A minibinder against a Micrococcaceae regulator of ribonuclease activity B domain-containing protein

Target: MTLETELGRLRRSLNDRAAMGEMLEAKREMEHFVSFTTLREATAACAHFERAGFSTDDSAGQDDEGRFPIRVYREQSMDAHSAEQSLRTVYDISGKHNGVYEDFGAVVVMPEGSRPPGFFSRLLGRETEDGENPWVQRSP

Starting binder: MKKKLTWLQRRKLRRKFRENPDSDVEAAILLSPLSQGEVTEEEIESLLNASPEELKKFAEEYLKRRRR

Structure prediction before any mutation:
């Protein structure tokens, strides 16, 4: 995937988040999933990510496809400038170590008092029709 | 028993969602499990087994509700 493709997906995600009322300025962990062909490349990339100000998780070892996936993350806001800068940095470091940038993720942060959607109940076919969505964070 | 999605489970779900290019509702599906912290084993299996179309449909409903 090209950098432009990944930035385009990030921008659409940020637009969707803003449209649903998410607090993009709130701090949360933004995570990036990257992977490498060799353990040596993954190890060198982790050191580079950490020098660039990110935390890394390499605990998965080798995956079913023979690659070495790494979670790269840090606490930050998700305004467009911050999120794009984060993605560009992780993408560039990954490429320098012959890795692949796979995807990004971050929790959804909603204003206090937002009612959680019943997504899991609907997904599971109404056996649990209580309408609770355990995956929407509520501000205390 | 409720558990948080592991980052490998989140990675797998995001791969499934990327295979469906109509992903403008991605934040509601994949990011929401990351934010809740806890799901049951049955809910994890349901997420991992759901078709991309099922996930998209339910995410669209949740996005509409969250805007109000």
């Amino acid at each position: 995937m090209t950098l432009e493709t990944e930035l385009g997906r990030l921008r659409r995600s940020l637009n969707d988040r803003a449209a649903m009322g998410e607090m993009l300025e709130a701090k949360r962990e933004m995570e990036h999933f990257v992977s490498f062909t060799t353990l040596r490349e993954a190890t060198a990339a982790c050191a580079h990510f950490e020098r660039a100000g990110f935390s890394t998780d390499d605990s998965a070892g080798q995956d079913d496809e023979g690659r070495f996936p790494i979670r790269v993350y840090r606490e930050q806001s998700m305004d467009a400038h911050s999120a794009e800068q984060s993605l560009r940095t992780v993408y560039d470091i990954s490429g320098k170590h012959n890795g692949v940038y796979e995807d990004f993720g971050a929790v959804v942060v909603m204003p206090e008092g937002s009612r959680p959607p019943g997504f899991f109940s609907r997904l599971l076919g109404r056996e649990t029709e209580d309408g609770e969505n355990p995956w929407v964070q509520r501000s205390p | 028993m409720k558990k948080k999605l592991t980052w490998l489970q989140r990675r797998k779900l995001r791969r499934k969602f990327r295979e469906n290019p109509d992903s403008d509702v991605e934040a509601a599906i994949l990011l929401s499990p990351l934010s809740q912290g806890e799901v049951t084993e049955e809910e994890i299996e349901s997420l991992l087994n759901a078709s991309p179309e099922e996930l998209k449909k339910f995410a669209e409903e949740y996005l509409k509700r969250r805007r109000r």

All structures and effects on binding were predicted computationally, not measured.

1. The first mutant combined I29V and F58Y. Binder Ile29 had no steady contact, while Phe58 lay against target Phe119, Arg122 and Leu123. The change was predicted to be neutral, and the starting design remained the current lead. Val29 reached target Met20 and Tyr58 kept only Leu123, so gain and loss may have cancelled.

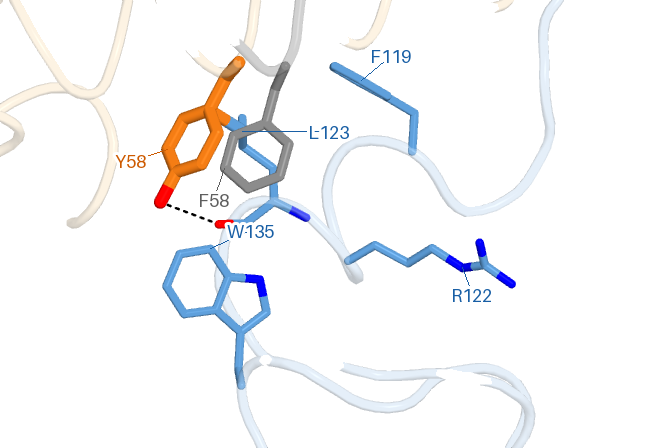
F58Y near target Phe119, Arg122 and Leu123, with the old side chain gray, the new one orange and target residues blue. Only one of the repeated predictions is pictured each time, with dashes for its possible hydrogen bonds; the discussion ignores those that don't recur across predictions.

2. P33A and V39A altered a helix 2 proline that grazed target Trp135 and a loop valine that touched target Phe120. The predicted verdict was a large gain, and this mutant became the current lead. The binder shifted, bringing both alanines, Leu30 and Phe58 against target Phe120, and Ile29 against target Val108. Removing a helix-distorting proline and trimming the valine may together have allowed a closer hydrophobic fit.

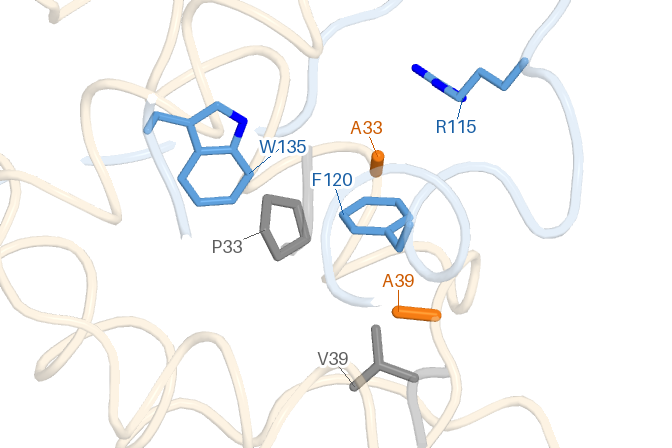
P33A and V39A with target Phe120 and Trp135.

3. D24G, S32E and L34V fell in helix 2. Asp24 had formed a salt bridge with target Arg9, Ser32 had contacted target Val107 and Val108 and hydrogen-bonded to the latter's backbone, and Leu34 had touched target Phe120. The substitutions left a weaker predicted binder and were dropped. Gly24 and Val34 had no steady partners, and Glu32 only brushed Val108. A carboxylate probably suited the two valines poorly, although any of these losses could have mattered.

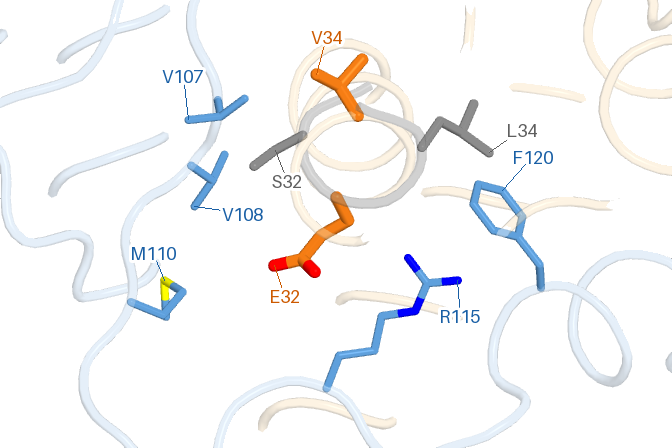
S32E and L34V with target Val107, Val108 and Phe120.

4. R10E and E43Y replaced an arginine paired with target Glu31 and a helix 3 glutamate touching target Phe120, Ser121 and Leu124. The complex was expected to form about as readily, and the current lead stood. In a shifted pose, Glu10 sat near like-charged Glu31 but touched target Phe33, while Tyr43 met target Trp135. These aromatic contacts may have offset the lost salt bridge.

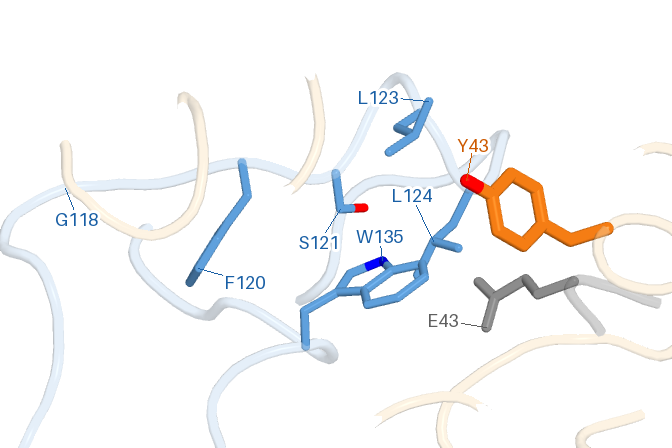
E43Y with target Phe120, Ser121, Leu124 and Trp135.

5. I29V was next paired with S32T. Ile29 had touched target Met20 and Val108, and Ser32 had bonded to the Val108 backbone. Modelling indicated a better binder, which became the current lead. Val29 kept Met20, Thr32 kept all the serine's contacts, and binder Asp24 gained target Ser13. Threonine's added methyl plausibly suited target Val107 and Val108 while preserving the hydroxyl, but neither substitution was tested alone.

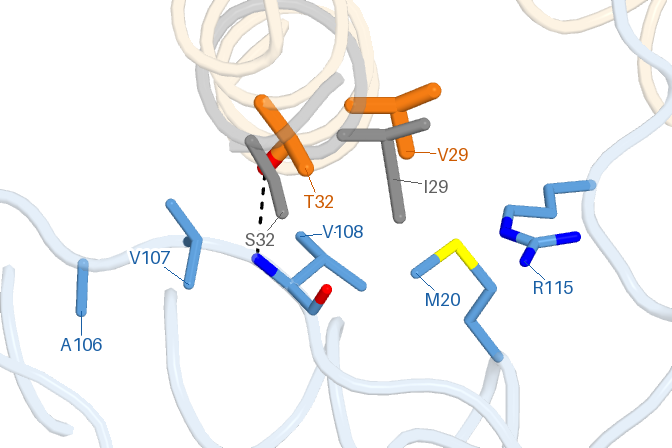
S32T and I29V with target Met20, Val107 and Val108.

6. W7D and R18D altered helix 1. Trp7 had nestled among target Phe33, Asp57, Ala60, Pro69, Ile70 and Arg71, hydrogen-bonding to Asp57, and Arg18 had formed salt bridges with target Glu6 and Asp103. The computed verdict was a large loss, and the mutant was discarded. No reliable binding arrangement emerged. Removing the large ring and introducing acids at two sites bordered by target acids probably both contributed.

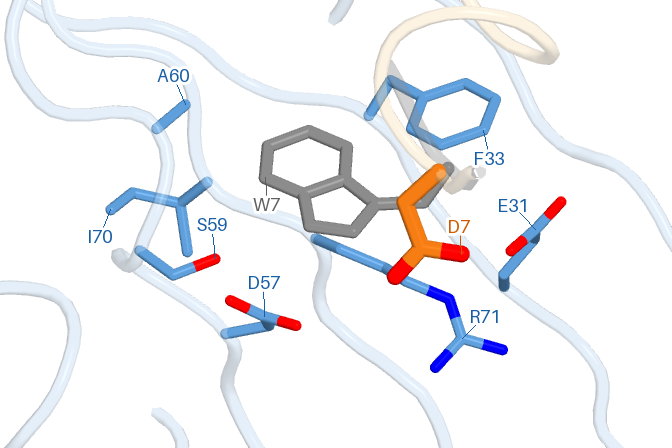
W7D, overlaid on the earlier design's pose, with target Phe33, Asp57 and Arg71.

7. R18E and R66L replaced the arginine bridging target Glu6 and Asp103 and a helix 4 arginine resting on target Arg115 and Pro116. They left a much weaker predicted binder and were not retained. Glu18 lay close to Asp103, and Leu66 kept only Arg115. Turning attraction into repulsion at position 18 was the likelier cause.

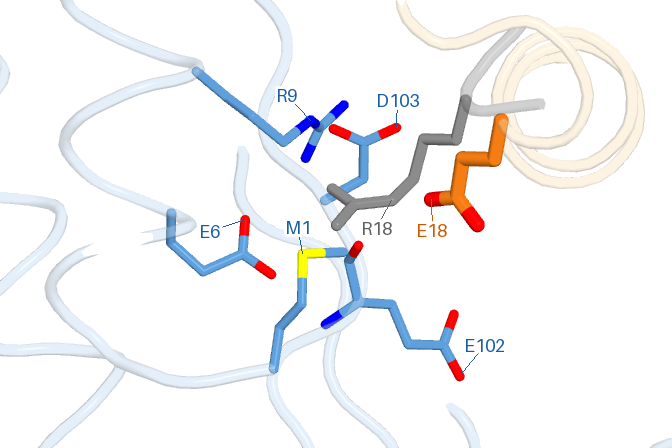
R18E with target Glu6, Arg9 and Asp103.

8. E38D and L63V shortened residues that had only skimmed target Phe120 and Met20, respectively. The complex was predicted to form about as readily, so the current lead was kept. Asp38 still grazed Phe120 and Val63 had no steady contact, suggesting that both positions were peripheral.

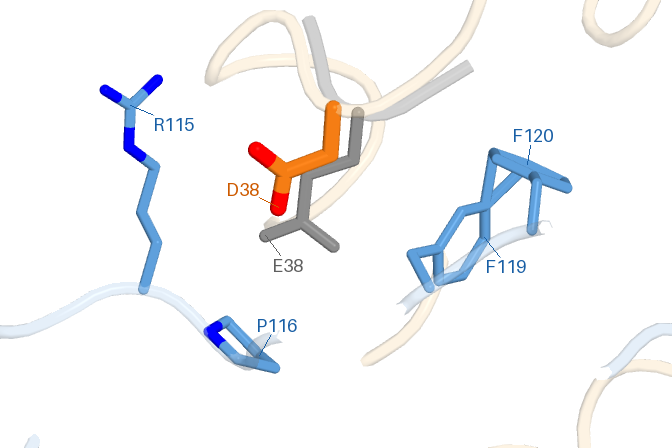
E38D with target Phe119 and Phe120.

9. E43H and R66Y changed a glutamate now in only faint contact with target Phe120, Ser121 and Leu124, and the arginine against target Arg115 and Pro116. This was probably a neutral change by prediction, and it was not carried forward. His43 touched Leu124 and Tyr66 retained Arg115, so neither original charge appeared essential.

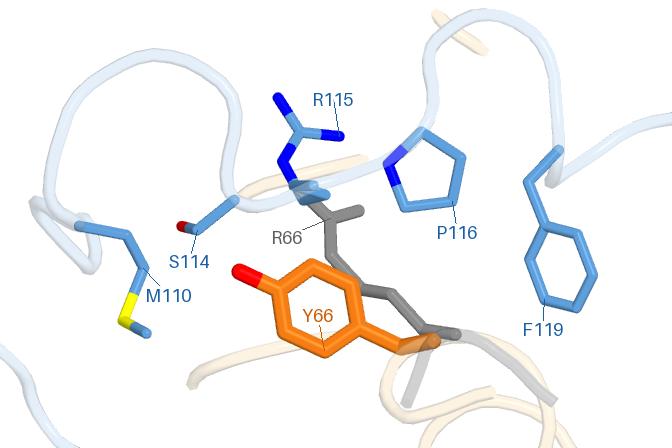
R66Y with target Arg115 and Pro116.

10. R14I and R18A removed two helix 1 charges. Arg14 had touched target Phe33, paired with target Asp103 and bonded to the target Phe104 backbone, while Arg18 had paired with Glu6 and Asp103. The predicted verdict was neutral, and the current lead stayed. Ile14 lay against Phe33 and Asp103, and Ala18 made only faint contacts. The contacts did not explain why losing these salt bridges cost so little.

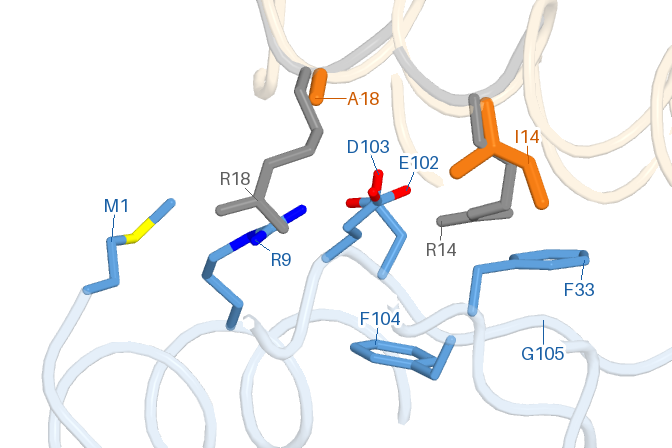
R14I and R18A with target Phe33, Asp103 and Phe104.

11. R18W, T32I and E54Q replaced the same salt-bridging Arg18, the threonine bonded to target Val108, and a glutamate without steady contacts. They left a far weaker predicted binder and were dropped. The pose changed: Trp18 touched target Arg9 and hydrogen-bonded to Asp103, Ile32 moved to target Phe119, and binder Val25 and Val29 lost target Met20. Bulk at 18 or the missing hydroxyl at 32 may have displaced helix 2.

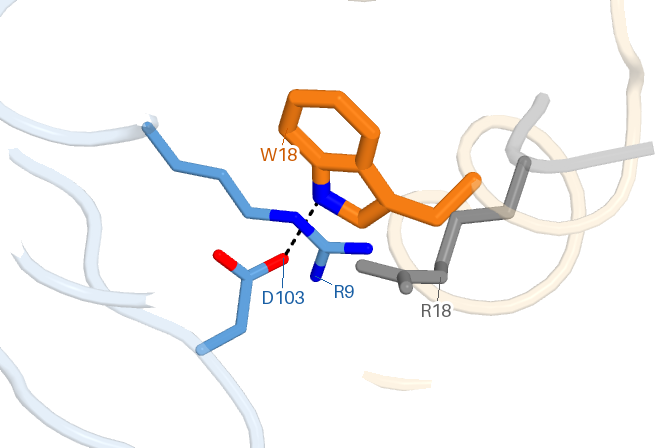
R18W with target Arg9 and Asp103, the old binder overlaid on the new pose.

12. A28K and R65N altered an alanine grazing target Arg17 and Val108 and an arginine lying on target Phe119 and Leu123. The complex was expected to form less readily, and the mutant was set aside. Lys28 gained a salt bridge to target Asp16 and a hydrogen bond to target Ser13, but binder Asp24 lost Ser13 and Asn65 only skimmed Phe119. The new polar bonds apparently did not repay the lost packing.

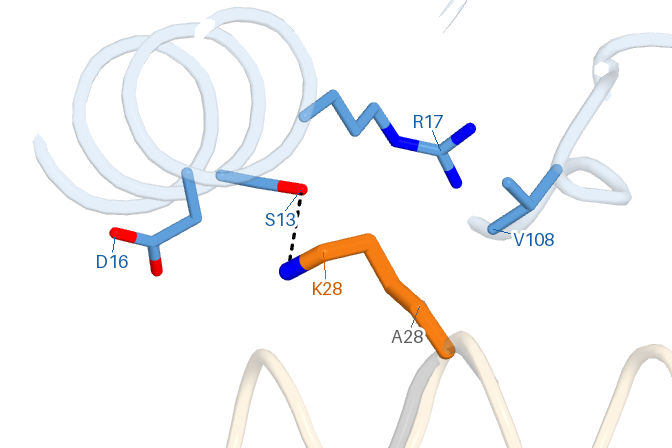
A28K with target Ser13, Asp16 and Arg17.

13. R10Y and R11Y replaced arginines that had paired with target Glu31 (Arg10) and with target Asp63 and Glu102 (Arg11). Modelling indicated a much worse binder, which was discarded. Both tyrosines touched target Phe33 and Tyr10 hydrogen-bonded to Glu31, but the salt bridges vanished, as did those from binder Arg15 to Glu102 and Arg18 to target Asp103. Since Arg10 had been replaceable in mutant 4, Arg11 was probably the more important charge.

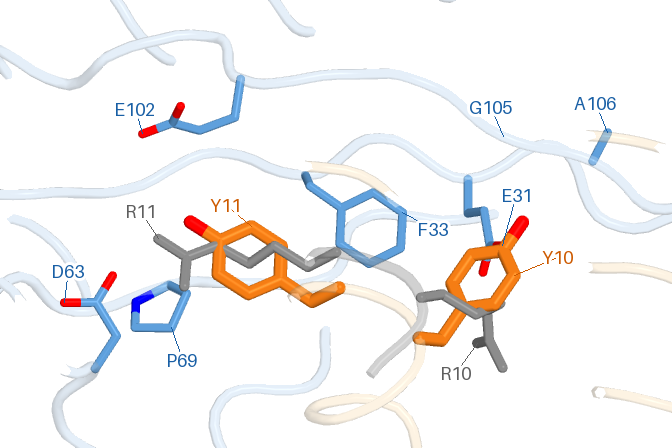
R10Y and R11Y with target Glu31, Phe33, Asp63 and Glu102.

14. D24N, S35M and E38G changed an aspartate hydrogen-bonded to target Ser13, a serine with no steady partner, and the glutamate skimming target Phe120. The computed verdict was a gain, and this mutant became the current lead. The binder repositioned, with Asn24 bonding to target Asp16 and Met35 reaching target Val107, while Gly38, Leu30 and Leu34 lost Phe120. A neutral amide beside an acid and an added hydrophobic contact may have shared the benefit.

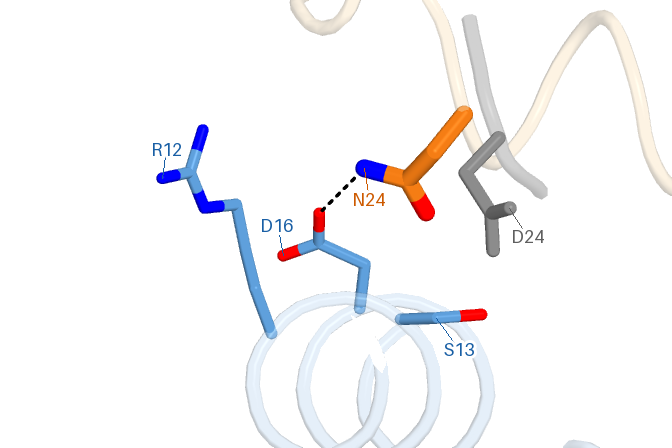
D24N with target Ser13 and Asp16.

15. L8F, R18M and A33S replaced a leucine touching target Ala60, the arginine bridging target Glu6 and Asp103, and an alanine now without steady contacts. They left a much weaker predicted binder and were not kept. Phe8 additionally reached target Asp63 and Pro69, Met18 and Ser33 made only faint contacts, and binder Arg14 lost packing with target Asp103 and Phe104. The larger residue at 8 or the long nonpolar one at 18 may have unsettled helix 1.

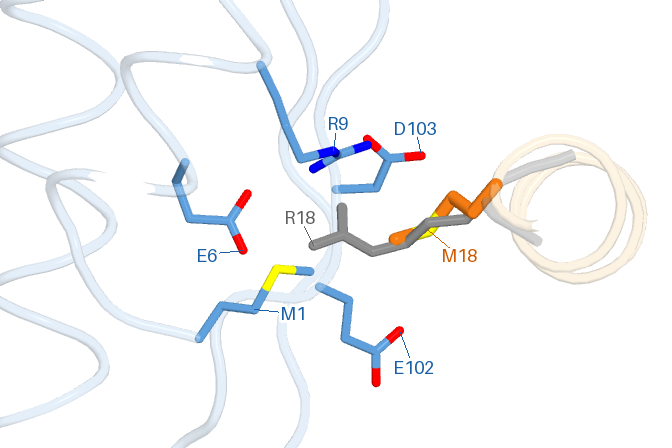
R18M with target Glu6, Glu102 and Asp103.

16. W7M and R18Y altered the tryptophan bonded to target Asp57 and the arginine paired with target Glu6 and Asp103. The complex was predicted to form far less readily, and the current lead stood. In a shifted pose, Met7 kept most of the tryptophan's neighbors but lost Asp57, while Tyr18 hydrogen-bonded to Glu6. Methionine's lack of a ring and a hydrogen-bond donor, together with bulk at 18, could account for the result.

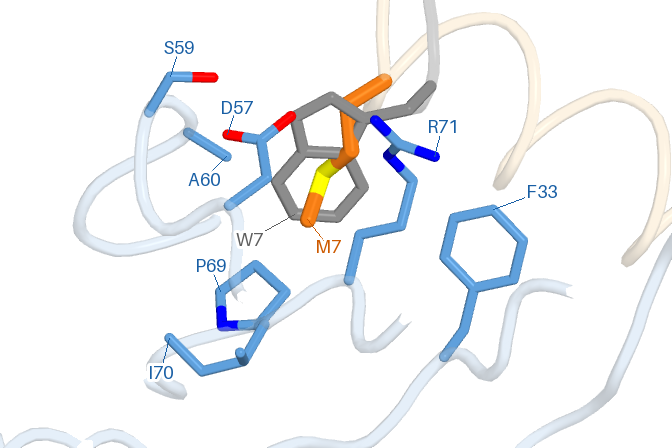
W7M with target Phe33, Asp57, Pro69 and Arg71.

17. R15K, Y62I and R67M changed an arginine paired with target Glu65 and Glu102, a tyrosine against target Phe119, and an arginine without steady contacts. The prediction was a worse binder, which was dropped. The pose moved, Lys15 only brushed the two glutamates, and Ile62 lost Phe119. These losses presumably outweighed a new contact between Met67 and target Phe120.

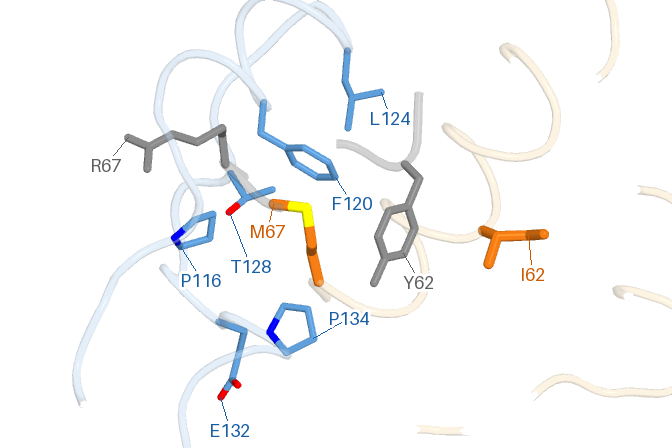
R67M and Y62I with target Pro116, Phe120 and Leu124, the old binder overlaid on the new pose.

18. W7Q and A33Y replaced the tryptophan in the site around target Phe33 and Asp57, and the alanine lacking a steady partner. The predicted verdict was a loss, and the mutant was not retained. The binder shifted, Gln7 kept only target Arg71, and Tyr33 reached target Pro116. Glutamine probably left the largely hydrophobic site underfilled.

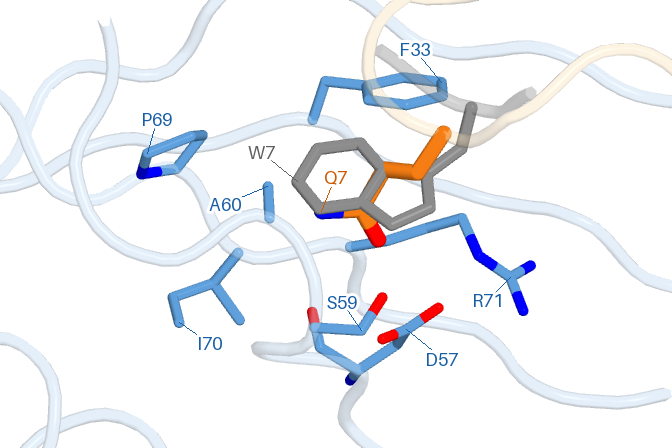
W7Q with target Phe33, Asp57 and Arg71.

The best design was mutant 14, which carried D24N, I29V, S32T, P33A, S35M, E38G and V39A. It had a confidently modelled interface and was predicted to bind far better than the starting design.

Final binder: MKKKLTWLQRRKLRRKFRENPDSNVEAAVLLTALMQGGATEEEIESLLNASPEELKKFAEEYLKRRRR

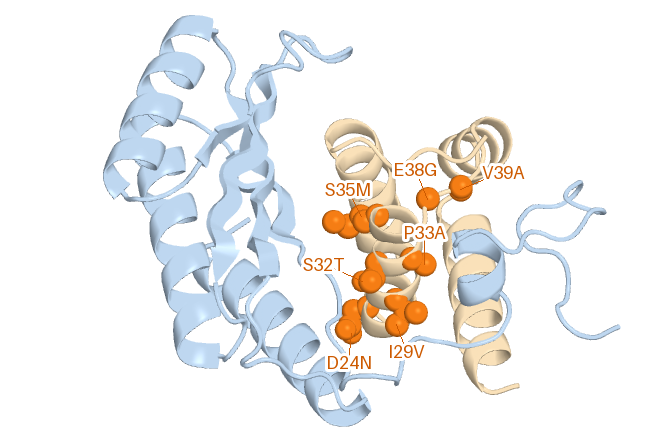
The final complex, with the target pale blue, the binder pale orange and side chains differing from the start as orange spheres.

On helix 1, the predictions favored tryptophan at binder position 7, filling the site around target Phe33 and Pro69 and bonding to Asp57. They also favored arginines at 11 and 15, facing target Asp63, Glu65 and Glu102. Arg18 suited target Glu6 and Asp103, although alanine was tolerated there alongside R14I. Mutants with acidic or large uncharged residues at 18 all fared much worse.

On helix 2, the predictions favored a neutral amide at 24 near target Asp16, valine at 29 against target Met20, a small hydroxyl residue at 32 for the target Val108 backbone, and methionine at 35 against target Val107. Alanines at 33 and 39 accompanied the largest gain, and helix 4 appeared to benefit from an aromatic residue at 62 against target Phe119. Replacing Trp7, removing the hydroxyl at 32 and stripping charge from 11 were disfavored. Because substitutions were always made in groups, these preferences for individual positions remained inferences.